# Changing a minibinder against an Asgard ferredoxin-type protein

A tryptophan set in a loop is the most distinctive residue at this site on the target, a 4Fe-4S ferredoxin-type domain-containing protein from the Asgard group. The binder is an 80-residue minibinder that meets it with a strand and a helix. All structures and binding effects here are computed, not measured, and may be mistaken.

Target sequence: MVMKTDILVDWEKCGDPRECKRCLQVCPQALFIMYSPQWDSDDPDVWRVDVAFTDLCVRCGDCVEVCPDDAITIR

Starting binder: HGYPEFQYFLNKRGTKYEIDIKIYPDDGKVFLDALLINLNTGEIDLIINDFEVLLKPKNFSLSRAKLIAIEAIKYIRQYQ

A model of the two together, with the target as the first chain:
């Protein structure tokens, strides 16, 4: 049986990821990706972080510890 | 004009990289631009311009663009 790691990012709690970048930079497996849901805008002002490669997660917890907004949960 | 943009950061053997990806429909097709930026030197180590993606424009969505961007990141991560 393969254990599956699930990482949840609460977009309502995460402030401006372009100014923060802590989870993007701290993860040793580089699991996080940043983009804007306002993709049809010339000057988007909403950006979010999502998870791309959860099968590479080593469950270190660094992303949870560095997040100033407590937006990240590892299940 | 606006279209999906993605940023991805990684640290490999002490070198910090940024991967920037843009996916846009144009002329009945879907295209991808990408940059691999060495943040330690400020140099661009890889440039991809106007790479045609096998996706019909009517199926284009943010979620589809994200999947394409993830696949592009997989290939670019292996470049260096």
């Amino acid at each position: 049986m393969v254990m599956k790691t699930d990482i949840l990012v609460d977009w309502e709690k995460c402030g401006d990821p372009r100014e923060c970048k802590r989870c993007l930079q701290v993860c040793p497996q580089a699991l996080f990706i940043m983009y804007s849901p306002q993709w049809d805008s010339d000057d988007p002002d909403v950006w979010r972080v999502d998870v791309a490669f959860t099968d590479l997660c080593v469950r270190c917890g660094d992303c949870v510890e560095v997040c100033p907004d407590d937006a990240i949960t590892i299940r | 004009h606006g279209y999906p943009e993605f940023q991805y950061f990684l640290n490999k053997r002490g070198t910090k990289y940024e991967i920037d990806i843009k996916i846009y429909p144009d002329d009945g097709k879907v295209f991808l631009d990408a940059l691999l930026i060495n943040l330690n030197t400020g140099e661009i180590d890889l440039i991809i311009n106007d790479f045609e993606v096998l996706l019909k424009p009517k199926n284009f969505s943010l979620s589809r663009a994200k999947l394409i961007a993830i696949e592009a990141i997989k290939y670019i991560r292996q470049y260096q």

Each candidate is made from the running best, initially the starting binder, and compared with it. Changes are always to binder residues.

1. E5D shortens a glutamate in the binder's first strand that only grazes target M34, Y35, S36 and W47. Which binds more strongly, the candidate or the running best? The running best is predicted to, by a wide margin, so E5 stays. The candidate cannot be placed reliably on the target, leaving no contacts to interpret. Aspartate's shorter reach and poor fit in strands may both count against it.

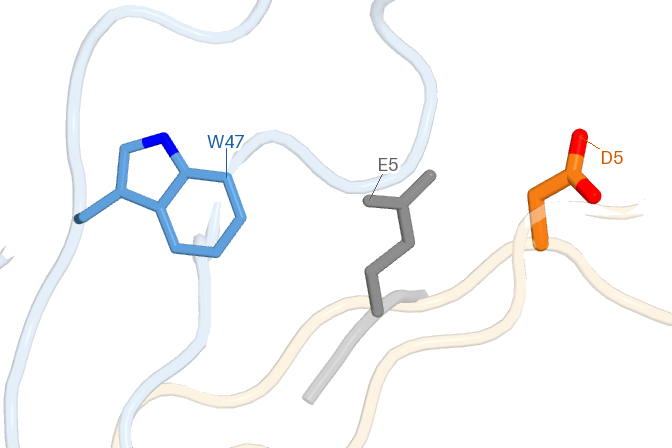
E5D is laid onto the earlier design's pose near target W47, with the old side chain gray, the new one orange and the target residue blue. Dashes in these pictures mark polar contacts in a single prediction; the discussion ignores those that don't recur across predictions.

2. H1P replaces the binder's first residue, a loop histidine whose backbone hydrogen-bonds to target D42. Keep, cut, or indifferent? Keep; predicted binding improves, and this becomes the running best. P1 only brushes target D40 and D42, but binder G2 gains a backbone hydrogen bond with D40. Proline's constrained ring may help by positioning its neighbor.

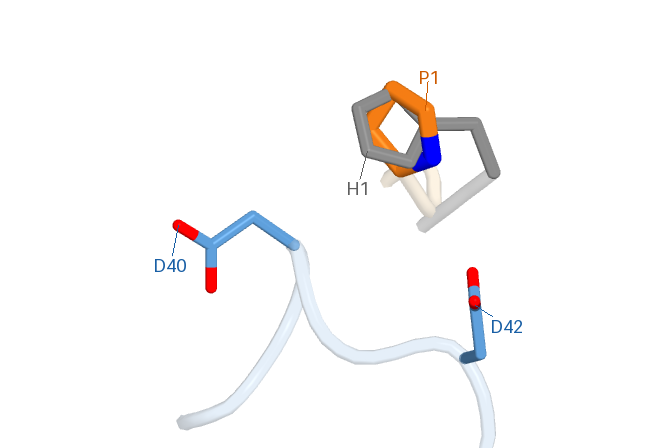
H1P is shown with target D40 and D42.

3. E5F puts an aromatic ring in place of the strand glutamate that skims target M34, Y35, S36 and W47. What does it do to affinity? It raises the predicted affinity and is carried forward. F5 rests against target W47, and binder F9 gains contact with target M34. A large nonpolar ring probably suits these surroundings better than a carboxylate does.

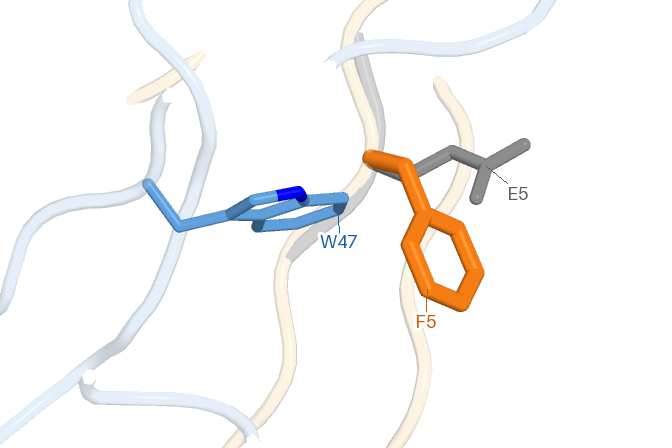
E5F is shown beside target W47.

4. Y8W enlarges a strand tyrosine that hydrogen-bonds to the target's A30 backbone and touches A30 and F53, while I70M alters a helix residue lying against target A52 and F53. Does the candidate or the running best bind more tightly? The running best appears far stronger in the prediction and stays. W8 bonds to the backbones of target A30 and F32 but trades F53 for I33, and M70 keeps the old partners. Binder G2 loses its bond with target D40, and binder F9 leaves target M34. The larger ring may unsettle the strand, though either change could be responsible.

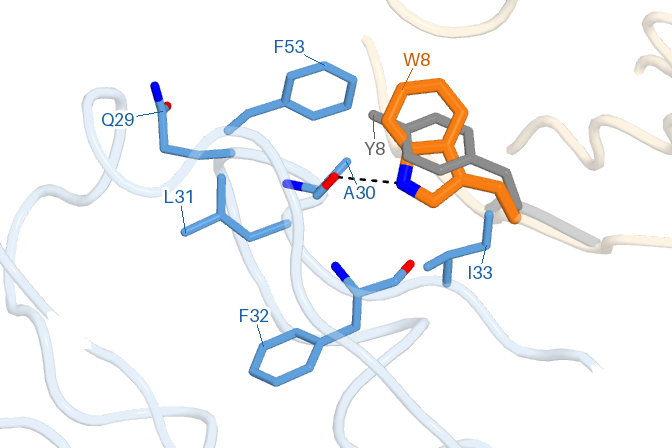
Y8W is shown among target Q29, A30, L31, F32, I33 and F53.

5. F6R and I70K put positive charges at a strand position touching target I33 and Y35 and a helix position touching target A52 and F53. Is the pair one to keep, to cut, or neither? Cut; modelled binding worsens. The binder shifts, with R6 pairing backbones with target M34 and lying against M34 and W47, while K70 retains the helix contacts. Binder G2 gives up target D40 and D42 and takes over binder Y3's bond to target W39. Charge on nonpolar patches may be costly, but the two changes cannot be separated.

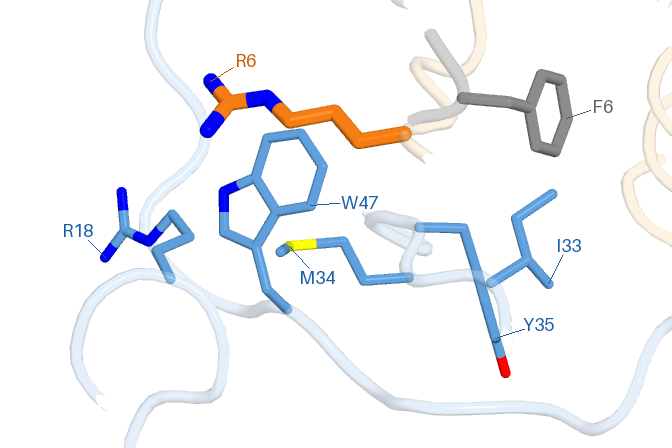
F6R is shown with target R18, I33, M34, Y35 and W47.

6. Q7N shortens a strand glutamine that lies against target M34 and pairs with its backbone. How does affinity respond? Predicted affinity holds steady, so Q7 stays. N7 makes both interactions, although binder F5 loses contact with target W47. The backbone bond needs no particular side chain, which may explain the tolerance.

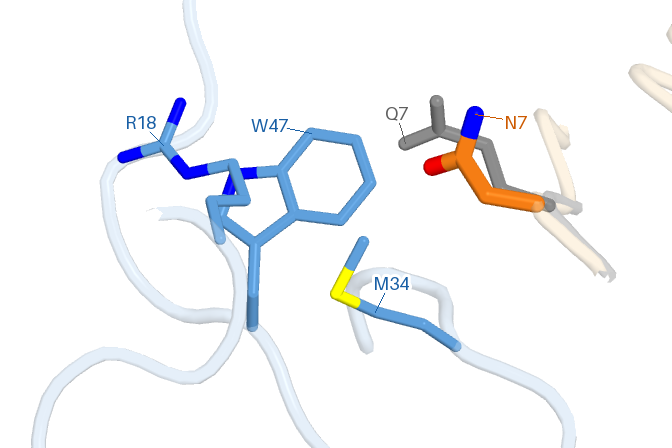
Q7N is shown near target R18, M34 and W47.

7. P4F in the strand and F60E in a loop alter two residues that both lean on target W39. Which ranks as the stronger binder, this candidate or the running best? The prediction favors the running best, and both changes are dropped. F4 still meets W39, but E60 has no lasting contact, and binder L62 also loses W39. Binder F5 picks up target D42 and P44. Thinner nonpolar cover around the tryptophan is a plausible cause, though neither change is tested alone.

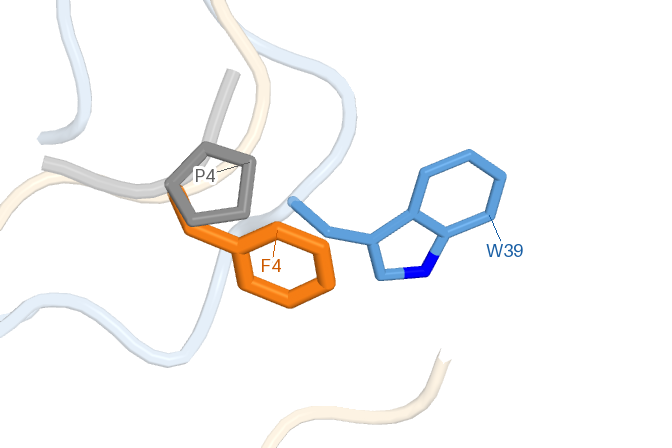
P4F is shown beside target W39.

8. P1Y swaps the terminal proline, in faint contact with target D40 and D42, for tyrosine. What is the call: keep, cut, or indifferent? Cut; computed binding weakens. Y1 merely grazes target S41 and D42, and binder G2 loses its backbone bond with target D40. That bond arrived with proline, supporting the idea that P1 helps arrange the chain's end.

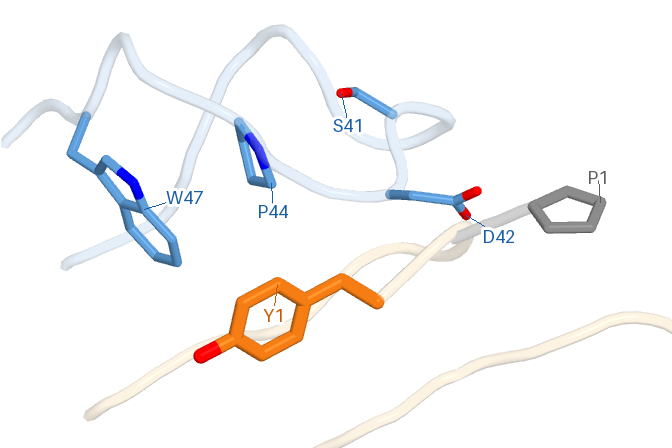
P1Y is shown with target S41, D42, P44 and W47, with the old binder laid onto the new pose.

9. R77Y replaces a helix arginine that lightly touches target Q29, A30, F53 and L56. What happens to affinity? It is predicted to fall, so R77 stays. Y77 finds no stable partner, binder I73 loses target I33, and binder F9 loses target M34. A stiff ring may fit this edge of the interface less well than a long, flexible arginine.

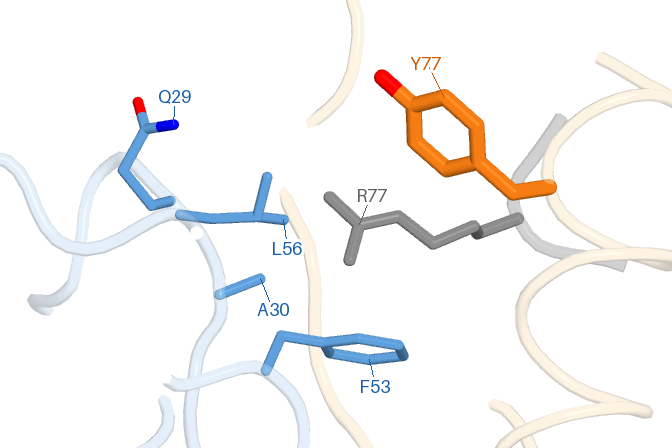
R77Y is shown with target Q29, A30, F53 and L56.

10. Q7L replaces the strand glutamine that touches and pairs backbones with target M34, and A65S alters a helix residue with no consistent target contact. Which binds more strongly, the candidate or the running best? The candidate is predicted to, and both changes are carried forward. L7 lies against target F53, while S65 remains out of contact. The strand slips by one residue: binder F6 now pairs with target M34, and binder G2 replaces Y3 in bonding to target W39, giving up target D40 and D42. Binder P1 settles against target W39 and D40. Leucine's fit against an aromatic ring may favor this alignment, but a contribution from S65 cannot be excluded.

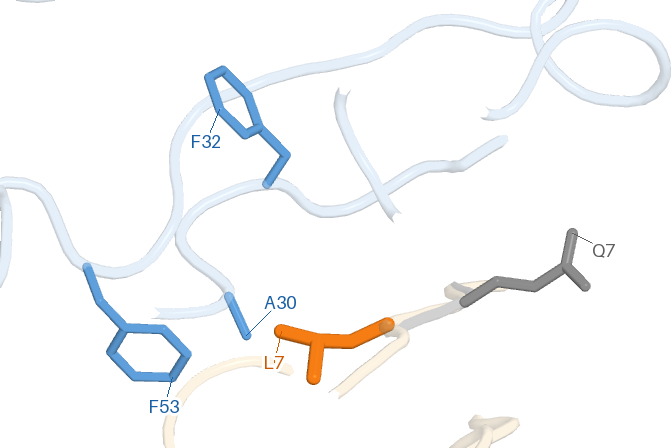
Q7L is shown with target A30, F32 and F53, with the old binder laid onto the new pose.

11. V53T introduces a hydroxyl at a binder loop position with no regular target contact. Keep it, cut it, or indifferent? Indifferent; predicted binding is flat, and V53 stays. T53 does not engage the target either, so a swap of similar size here probably leaves the interface undisturbed.

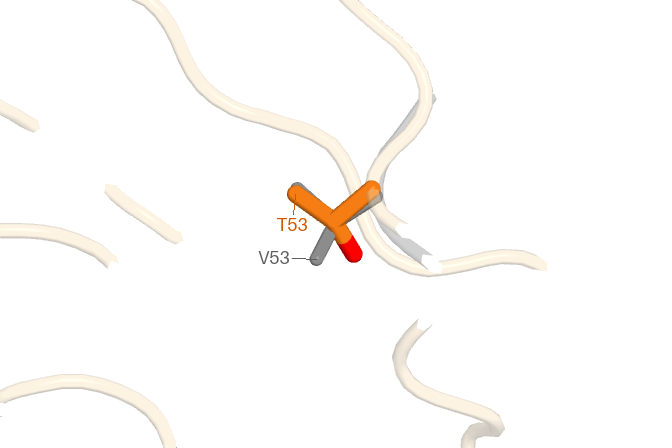
V53T is shown with no target residue near enough to draw.

12. K66L removes the charge from a helix lysine that lies along target Y35 and forms a salt bridge with target D50. What does this do to affinity? Nothing meaningful in the prediction, so K66 stays. L66 gives up the salt bridge but touches target I33 as well as Y35. The added nonpolar contact may offset the lost charge pair.

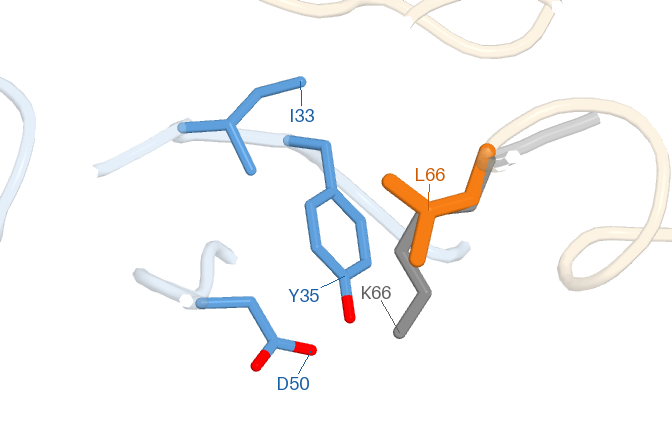
K66L is shown with target I33, Y35 and D50.

13. K66E reverses the charge of that same lysine beside target Y35 and D50. Does the candidate or the running best hold the target more strongly? The running best is modelled as far stronger and stays. No dependable placement emerges for the candidate. Since leucine is tolerated, losing the salt bridge seems insufficient to explain this, and repulsion from target D50 is the likelier cause.

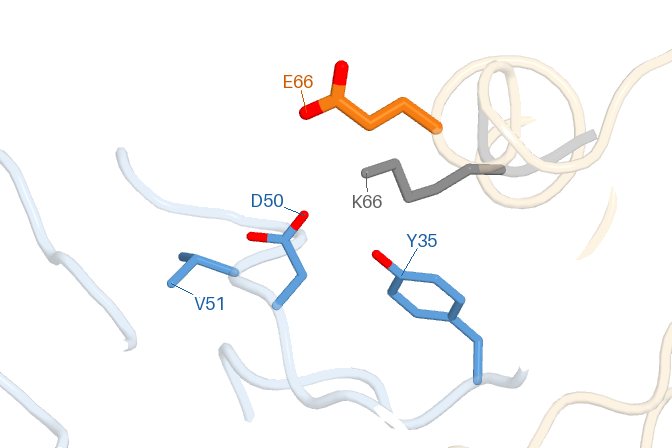
K66E is laid onto the earlier design's pose near target Y35, D50 and V51.

14. F6Y adds a hydroxyl to the strand residue that now pairs backbones with target M34 and rests against M34 and W47. Is that a keep, a cut, or a matter of indifference? Indifferent; expected binding is about the same, and F6 stays. Y6 reproduces those contacts, suggesting that the ring does the packing and the hydroxyl adds little.

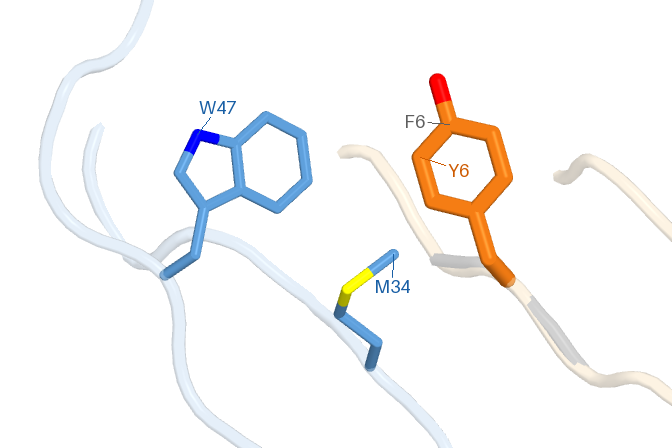
F6Y is shown beside target M34 and W47.

15. K74V puts a short, branched side chain in place of a helix lysine touching target F53. What is the effect on affinity? Computed affinity drops, so K74 stays. V74 still meets F53, but binder R77, which rests on that ring in the running best, no longer does. Valine is less suited to helices and may disturb how this stretch presents its side chains.

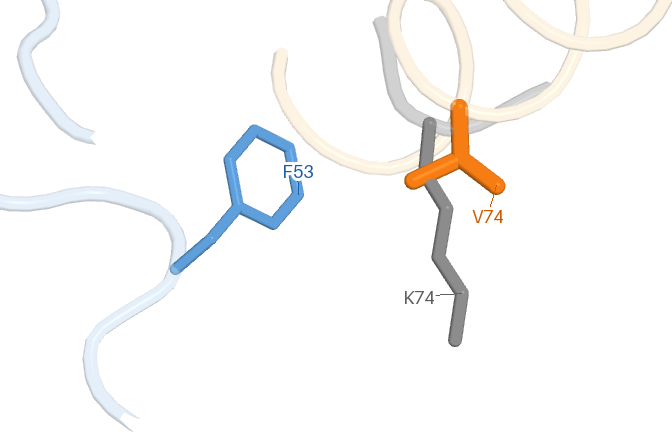
K74V is shown beside target F53.

16. Y8I replaces the strand tyrosine that now lies against target K21, L24 and Q25. Which is the stronger binder, the candidate or the running best? The running best, by a large predicted margin, so Y8 stays. The binder shifts and I8 meets target I33 instead. Binder P1, F6 and L7 lose target D40, W47 and F53, respectively. Tyrosine's particular shape may help hold the whole strand in place.

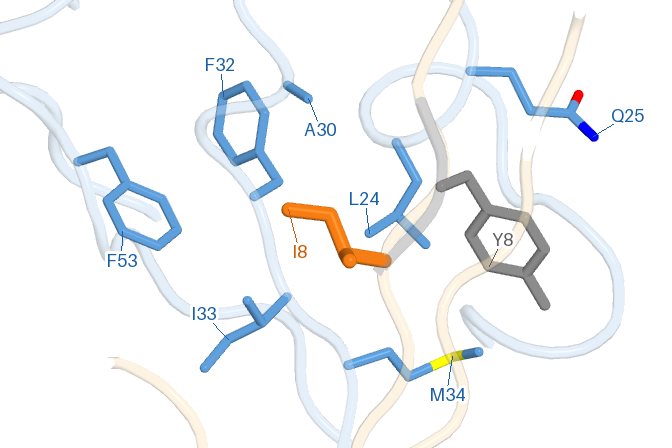
Y8I is shown among target L24, Q25, A30, F32, I33, M34 and F53.

17. F5V shrinks the strand phenylalanine now seated on target I33 and Y35. Keep, cut, or indifferent? Cut; predicted binding worsens. V5 only skims target M34, Y35, S36 and W47. The binder moves toward its earlier alignment, with its Y3 reclaiming the backbone bond to target W39 from G2. Valine is nonpolar and suits strands, so the shortfall is probably one of size and reach.

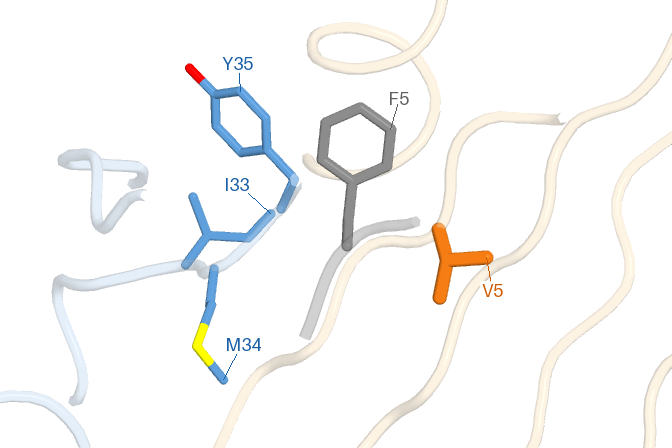
F5V is shown with target I33, M34 and Y35.

18. Y3R replaces a strand tyrosine lying against target P37 and W39, and L10K replaces a strand leucine with no sustained target contact. What do they do to affinity? They lower it in the prediction, and neither is kept. R3 still touches W39 and hydrogen-bonds to the P37 backbone, K10 stays out of contact, and binder P1 loses W39. The cost could come from the missing aromatic ring or from an effect of K10 on the binder's own fold.

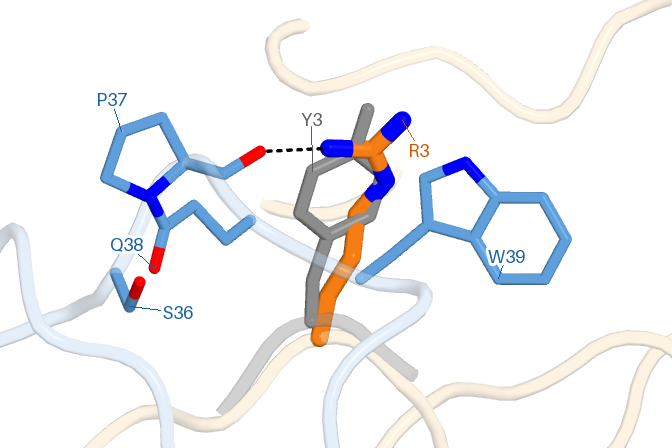
Y3R is shown with target S36, P37, Q38 and W39.

19. P1H restores histidine where proline touches target W39 and D40, and G2P replaces the glycine that pairs backbones with W39. Which binds more strongly, this candidate or the running best? The running best is predicted to, and it stays. H1 keeps proline's contacts, but P2 only brushes target Q38 and W39, and the backbone bond is gone. Proline lacks both an amide hydrogen and glycine's flexibility, which may explain the loss, though histidine may also contribute.

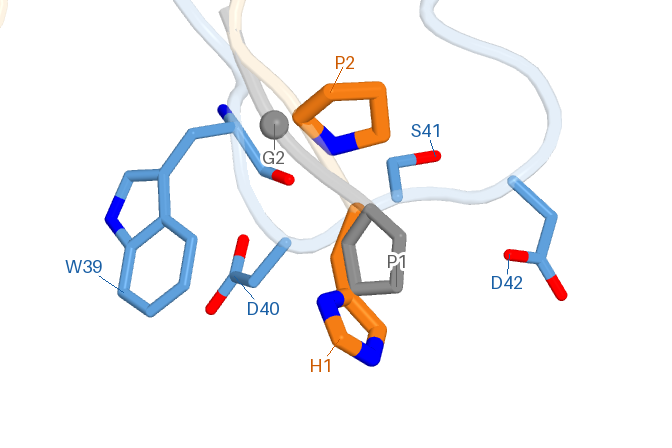
P1H and G2P are shown with target W39, D40, S41 and D42.

The best design overall is candidate 10, which carries H1P, E5F, Q7L and A65S. Its predicted binding is far better than that of the starting binder, and its interface is modelled with confidence.

Final binder: PGYPFFLYFLNKRGTKYEIDIKIYPDDGKVFLDALLINLNTGEIDLIINDFEVLLKPKNFSLSRSKLIAIEAIKYIRQYQ

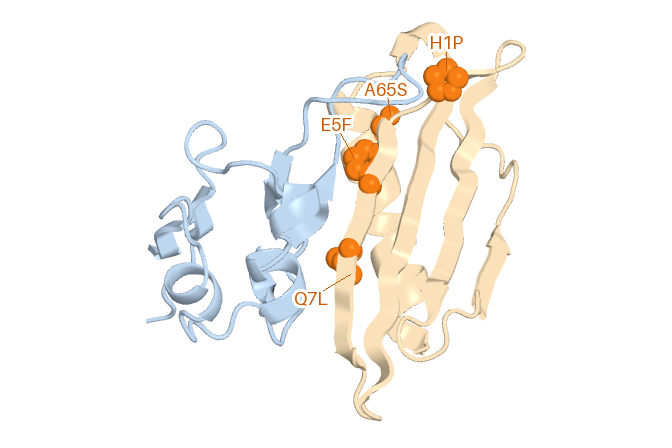
The whole final complex is shown with the target pale blue, the binder pale orange and the side chains that differ from the start as orange spheres.

The predictions favor a binder that pairs its backbone with the target's, through G2, P4 and F6 to target W39, S36 and M34, and covers the nearby surface with large, mostly nonpolar side chains. That means phenylalanine at binder position 5 for target I33 and Y35, phenylalanine or tyrosine at 6 for target M34 and W47, and tyrosine at 8 for target K21, L24 and Q25. Leucine at 7 reaches target F53, though its benefit is seen only together with A65S. Proline is preferred at position 1, where it joins binder Y3, P25 and F60 around target W39.

On the helix, the favored design surrounds target F53 with I70, I73 and the long side chains of K74 and R77, while position 66 accepts lysine or leucine against target Y35. The predictions argue against a negative charge facing target D50, short side chains at binder positions 5 and 74, isoleucine at 8, and tyrosine at 1 or 77. Less certainly, because these changes come in pairs, they also disfavor proline at 2, tryptophan at 8, and charged replacements for the residues covering the target's nonpolar patches.